# Reading the interface between a minibinder and ribosomal protein bS6

The target is bS6, a protein of the small ribosomal subunit, from Deinococcus deserti. The site covers one face of its β-sheet, a strand at the sheet's edge, and the neighbouring helices and loops.

Target sequence: MNQYDLNLILNPNLSAEQVQIEKDYIETALKNVGAEVSNLDDLGNRRLAYQVGKDREGYYLMYTIKAGGNPEKDIASSLRLRDHVRRVLVVKDRPEWKTKKA

Starting binder, 80 residues: SDEELRRVIEEIARDAAREGTEAAREILDLIVVFVTKYRIKSLSLVRRMWRERRRFFRRLGPTVWYMAPELLRILRRAAQ

Modelled complex:
Amino acid sequence: MNQYDLNLILNPNLSAEQVQIEKDYIETALKNVGAEVSNLDDLGNRRLAYQVGKDREGYYLMYTIKAGGNPEKDIASSLRLRDHVRRVLVVKDRPEWKTKKA
Amino acid sequence: SDEELRRVIEEIARDAAREGTEAAREILDLIVVFVTKYRIKSLSLVRRMWRERRRFFRRLGPTVWYMAPELLRILRRAAQ
């Protein structure tokens, strides 16, 4: 299994309840592809963050997940369908740090 | 300051818009995410992340990025 950082930037104008609805959706989508969440950094609304699309701020969620196969395309595609999800950025963790042992 | 950091990010945003590629826009998004996550206040580090972006960030596929271990070490040392 590989580890990924799943970084989401949501609509900055969501209520706390609406953010929880998006978190529930994200976590269900992760379960449906067999991904395991090992950590969530809920960074909240960041007005100092750069404009995402047309917005000057965003609500930032940073999941650390473990998953087999190549589920990242399916995860990103499904999450991008949500109206309130502005950006989905998947970073694969350290894929080759042990390949230089030869 | 936070205001100075925002202005540096906006400078980078104008550069990314001028470049006009999806990769440039995604790299900018990654810079903002990791500057936020690690609470980076160094303006020179933020400028360096953009200046050396081809060294620090590699696209592995349409939706997946790799971030160089060197950058992670730099960010961790700079974090509060």

All structures and changes in binding described here are computed, not measured. Each trial mutates the best design so far, the incumbent, and is compared with it.

## Helices 1 and 2 and the face of the sheet

Trial 1 is T36L, and what it does is boost predicted binding. In the binder's helix 2, T36 rests against target L43 and R46. Leucine keeps R46 and trades L43 for Y60, while the pose shifts and binder E10 meets target A49. A larger, nonpolar side chain plausibly suits the aromatic ring and the arginine's hydrocarbon stem. T36L is carried forward.

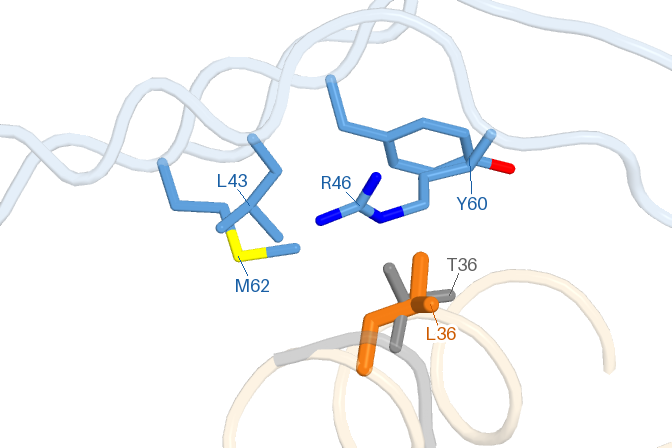
T36L beside target L43, R46, Y60 and M62, with the old side chain gray, the new one orange and target residues blue. Throughout, dashed lines are the polar contacts of just the one model drawn; a bond that most other predictions lack is treated as absent in the text.

With A13G+R25K+L36F, trial 2, the binder appears in the model to bind less tightly. Binder A13 lies against target Y50, whereas glycine only grazes target V52. Binder R25 touches V52 and sits near the like-charged target R87, which lysine merely brushes. F36 adds target L48 to the leucine's partners, but binder E10 and T63 lose packing. Lost contacts or glycine's poor helix propensity could be responsible, though no mutation is isolated. The incumbent stays.

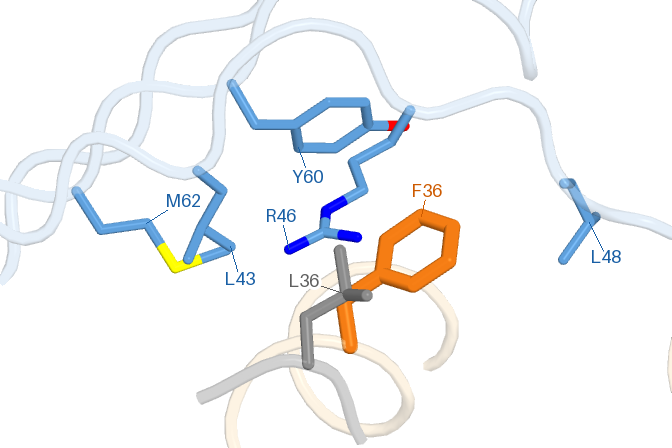
L36F among target L43, R46, L48, Y60 and M62.

Trial 3 enters E10A, and predicted binding persists about unchanged. The glutamate in helix 1 leans on target A49, which alanine scarcely reaches. That loop contact therefore seems to be worth little, and is unlikely to explain the gain in trial 1. E10 is retained.

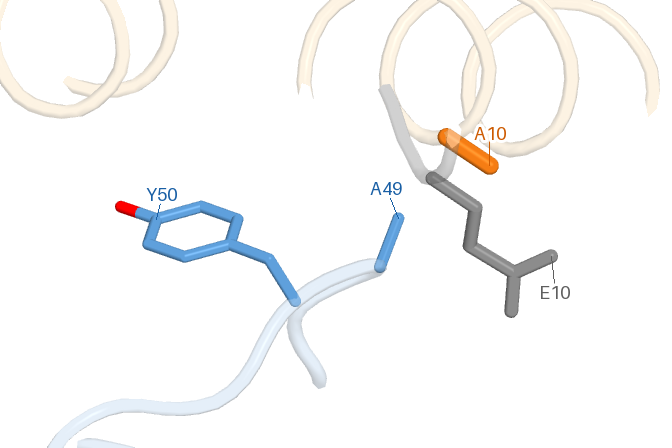
E10A near target A49 and Y50.

Carrying D29V in trial 4, the binder is impaired in predicted binding. D29, in helix 2, forms a salt bridge with target R87, hydrogen-bonds to target Y50 and touches target L89. Valine fits against R87 and L89 but can make neither polar interaction, which probably accounts for the decline. The aspartate stays.

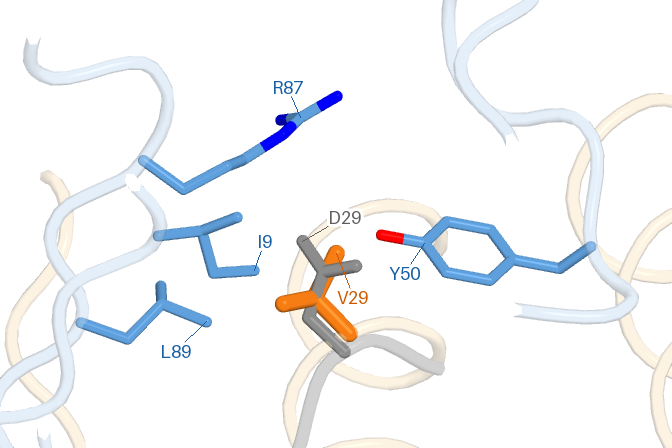
D29V with target I9, Y50, R87 and L89.

Trial 5, V33F, is flagged for a predicted gain in affinity. One helical turn from binder D29, valine contacts target N7, Y60 and M62. Phenylalanine keeps these and extends to target L8, I9 and L89, suggesting that the ring fills a largely hydrophobic patch that valine only partly covers. Elsewhere, binder L36 moves from target R46 to L43, and binder L60 and V64 engage target K73. V33F joins the incumbent.

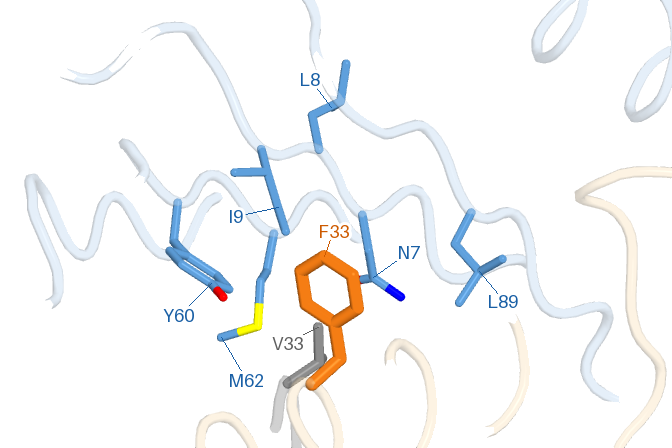
V33F against target N7, L8, I9, Y60, M62 and L89.

## Helix 2 and the binder's strands

With L28Y+L30Q+V64W, trial 6, the binder is expected to bind far less tightly. In helix 2, Y28 loses most of the leucine's contact with target Y50. Q30 gains a hydrogen bond to target N7 but places a polar amide beside target L89 and V91. In strand 2, W64 keeps target E72 and exchanges K73 for V90. The pose shifts, separating binder V32 from Y50 and breaking binder L60's backbone hydrogen bond to K73. Tryptophan's bulk and glutamine's polarity are both reasonable suspects, but the trial cannot apportion blame. None of the three is kept.

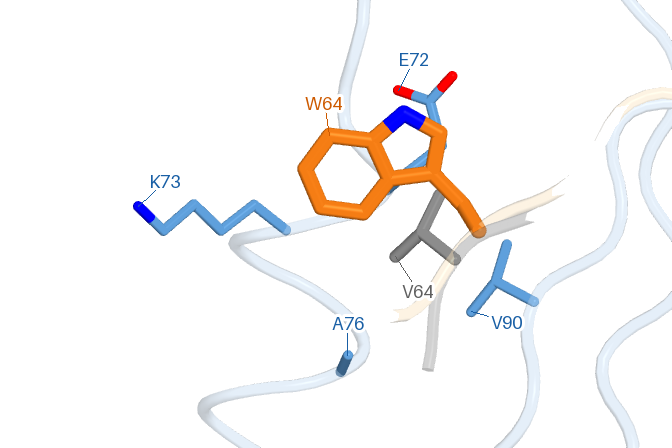
V64W beside target E72, K73, A76 and V90.

What F34Y does in trial 7 is, essentially, leave predicted binding as it was. F34, in helix 2, hardly reaches target D5, while tyrosine hydrogen-bonds to it and settles against target M62 and V91. Binder K37 switches its salt bridge from target D5 to D41, and binder F33 loses target L89. Gains and losses may cancel, so it pays to look beyond the mutated residue. The incumbent is unchanged.

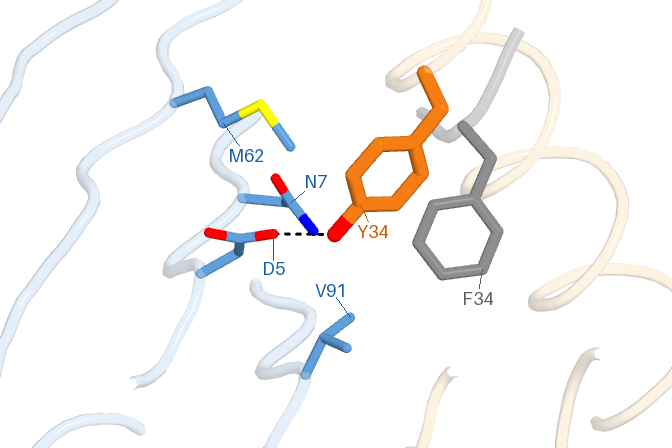
F34Y with target D5, N7, M62 and V91.

With T63M, trial 8, the modelled binder appears to bind about as tightly. In the loop between the binder's strands, T63 touches target R80 and makes a backbone hydrogen bond with target V90. Methionine preserves both and also reaches target A76 and V88, but binder L60 loses its bond to target K73. The extra packing brings no clear net benefit, and T63M is set aside.

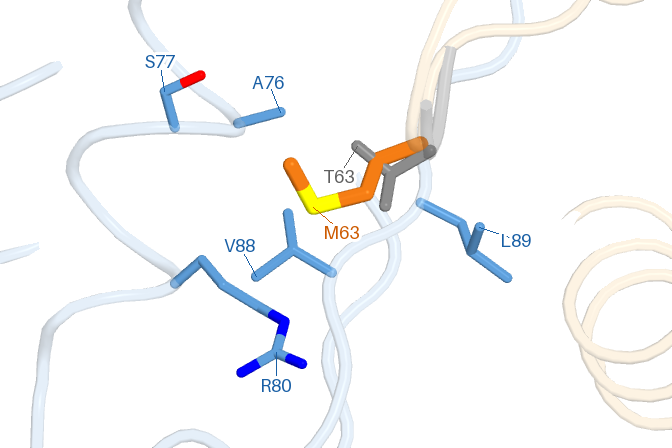
T63M among target A76, S77, R80, V88 and L89.

Trial 9 enters F33P, and predicted binding deteriorates sharply. No reliable arrangement of the complex emerges, so the proline's contacts cannot be read. It removes the ring that spans the target sheet from N7 to Y60 and L89. Lacking a backbone NH, it probably also distorts helix 2. F33 stays.

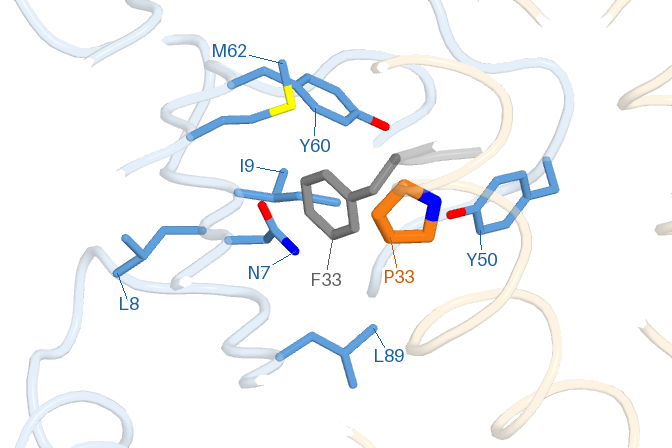
F33P laid onto the incumbent's pose, with target N7, L8, I9, Y50, Y60, M62 and L89.

Carrying F33Y+L60Q+V64I in trial 10, the binder is severely impaired in predicted binding. Y33 keeps target N7, Y60 and M62 and hydrogen-bonds to the backbone of target L8, but gives up target I9 and L89. In strand 1, Q60 loses the bond to target K73 and finds no lasting partner. Binder I64 adds target A76 to the valine's contacts. Burying a hydroxyl at position 33 may cost more than its hydrogen bond repays, although either strand mutation could also contribute. The incumbent stands.

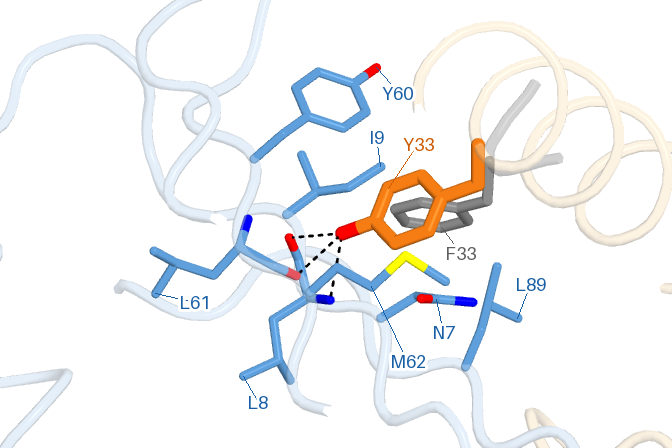
F33Y against target N7, L8, I9, Y60, M62 and L89.

Trial 11, F34Y+T63G+Y66E, is flagged for a computed gain in affinity. Binder Y34 again hydrogen-bonds to target D5, and binder K37 again pairs with target D41. G63 gives up packing against target R80 but keeps the backbone bond to target V90, while the backbone of binder P62 now bonds to R80. In strand 2, Y66 only skims target K92, whereas glutamate lies along target R94 and forms a salt bridge with it.

Since F34Y alone makes little difference in trial 7, the gain probably involves the new charge pair, the loop geometry that glycine allows, or the mutations acting together. All three are carried forward.

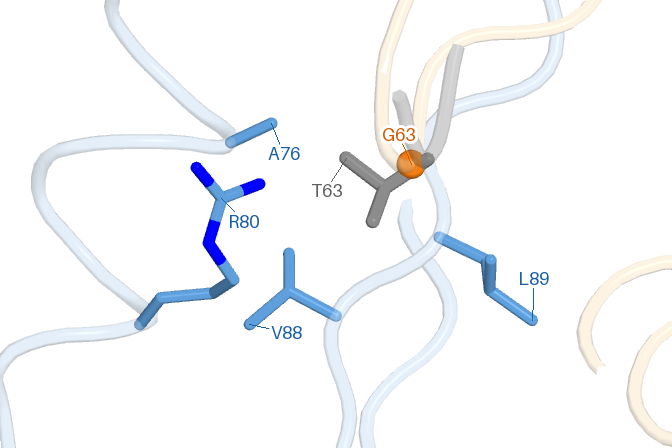
T63G near target A76, R80, V88 and L89.

## Strand 2, helix 4 and the edge of the sheet

With M67V, trial 12, the binder is expected to bind about as tightly. Both residues pair with target K92 through the backbone, an interaction that needs no particular side-chain group. Valine adds contact with target V91, while binder Y34 loses its hydrogen bond to target D5 and binder K37 its salt bridge to target D41. Together with trial 7, this suggests that those polar links are not decisive. M67 remains.

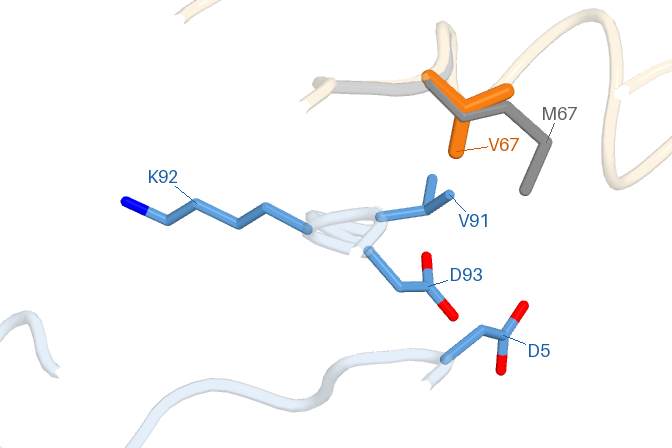
M67V beside target D5, V91, K92 and D93.

Trial 13 is L72R, and its effect is to boost predicted binding. The leucine in binder helix 4 has no stable contact with the target. Arginine, long and positively charged, forms salt bridges with target D5 and D93, so charge complementarity is the likely explanation. Binder L30 and M67 also gain contact with target V91, and M67 extends its backbone pairing to target R94. L72R enters the incumbent.

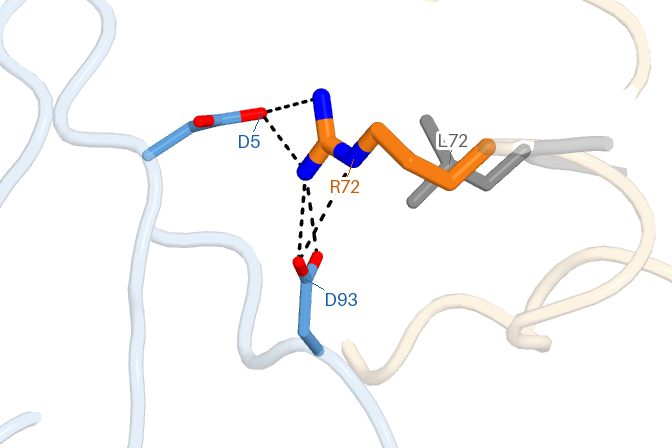
L72R with target D5 and D93.

## Helix 1 and the start of helix 2

With D15E, trial 14, the binder appears in the model to bind about as tightly. Neither acid at this helix 1 position makes lasting contact with the target, so the extra methylene presumably has nothing to act on. D15 stays.

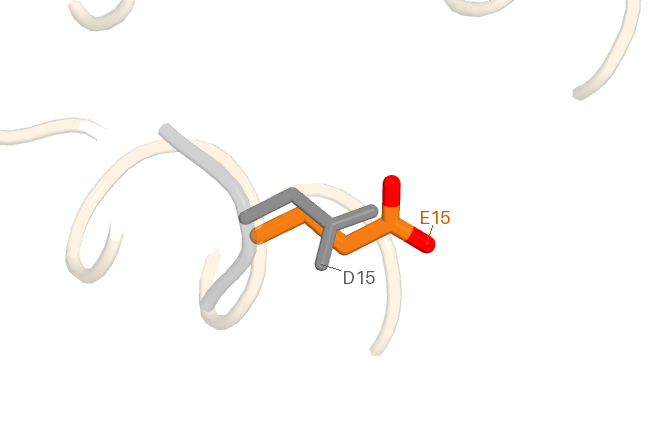
D15E, with no target residue close enough to be drawn.

Trial 15 enters L28M, and computed binding holds roughly steady. Leucine and methionine both rest against target Y50, and binder V32 picks up target L48. One flexible, hydrophobic side chain seems able to stand in for the other. The incumbent keeps L28.

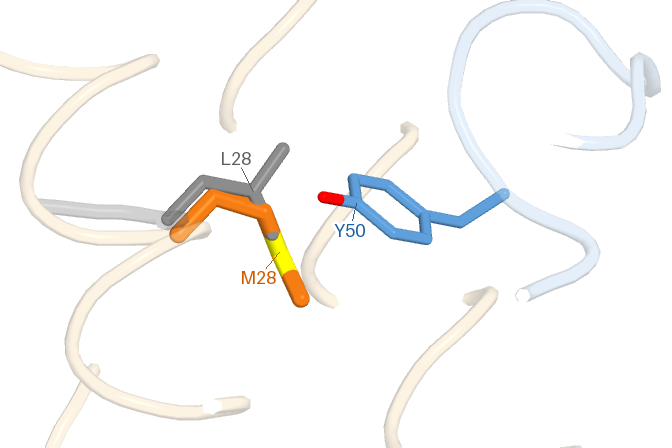
L28M beside target Y50.

Carrying R25G in trial 16, the binder is essentially unchanged in predicted binding. R25 holds a positive charge near target R87, while glycine has no consistent contact. Relief of that repulsion might be offset by a less stable helix, or the repulsion may simply be weak. The contacts do not settle which, and R25 is retained.

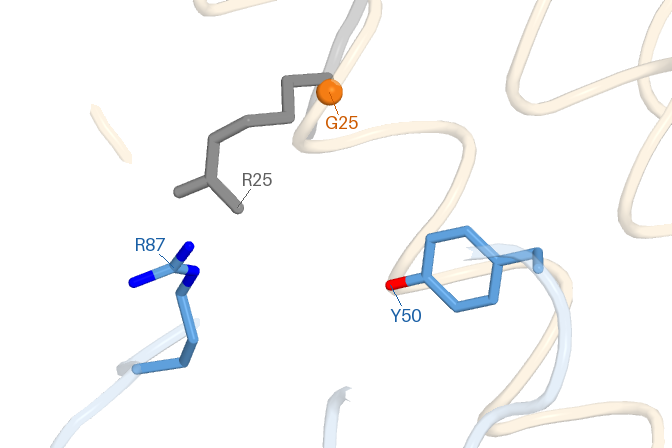
R25G near target Y50 and R87.

## The whole interface

The best design is the incumbent from trial 13, carrying V33F+F34Y+T36L+T63G+Y66E+L72R. It is predicted to bind far better than the start, and its interface is modelled with confidence.

Final sequence: SDEELRRVIEEIARDAAREGTEAAREILDLIVFYVLKYRIKSLSLVRRMWRERRRFFRRLGPGVWEMAPELRRILRRAAQ

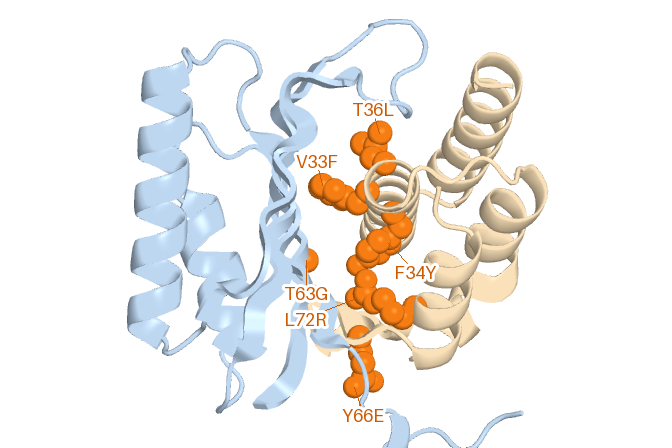
The final complex, with the target pale blue, the binder pale orange and side chains that differ from the start as orange spheres.

On the face of the sheet, the predictions favor a binder helix with a hydrophobic centre. Phenylalanine at position 33 covers the patch around target I9, Y60, M62 and L89, and leucine at 36 does better than threonine beside Y60. Next to that centre they favor aspartate over valine at 29, opposite target R87. Each of these preferences rests on a single mutation.

At the sheet's edge, the favored design pairs the backbones of binder residues 63, 65 and 67 with target V90, K92 and R94. Arginine at binder position 72, facing target D5 and D93, helps in its own right, whereas binder Y34, G63 and E66 are supported only as a group. Binder positions 10, 15, 25, 28 and 67 tolerate the single substitutions tried.

The predictions argue against proline at 33 and against losing the acid at 29. They also disfavor the combinations A13G+R25K+L36F, L28Y+L30Q+V64W and F33Y+L60Q+V64I. The latter two suggest, without proving, that polar groups at binder positions 30 and 33 are best avoided, even when they make a new hydrogen bond.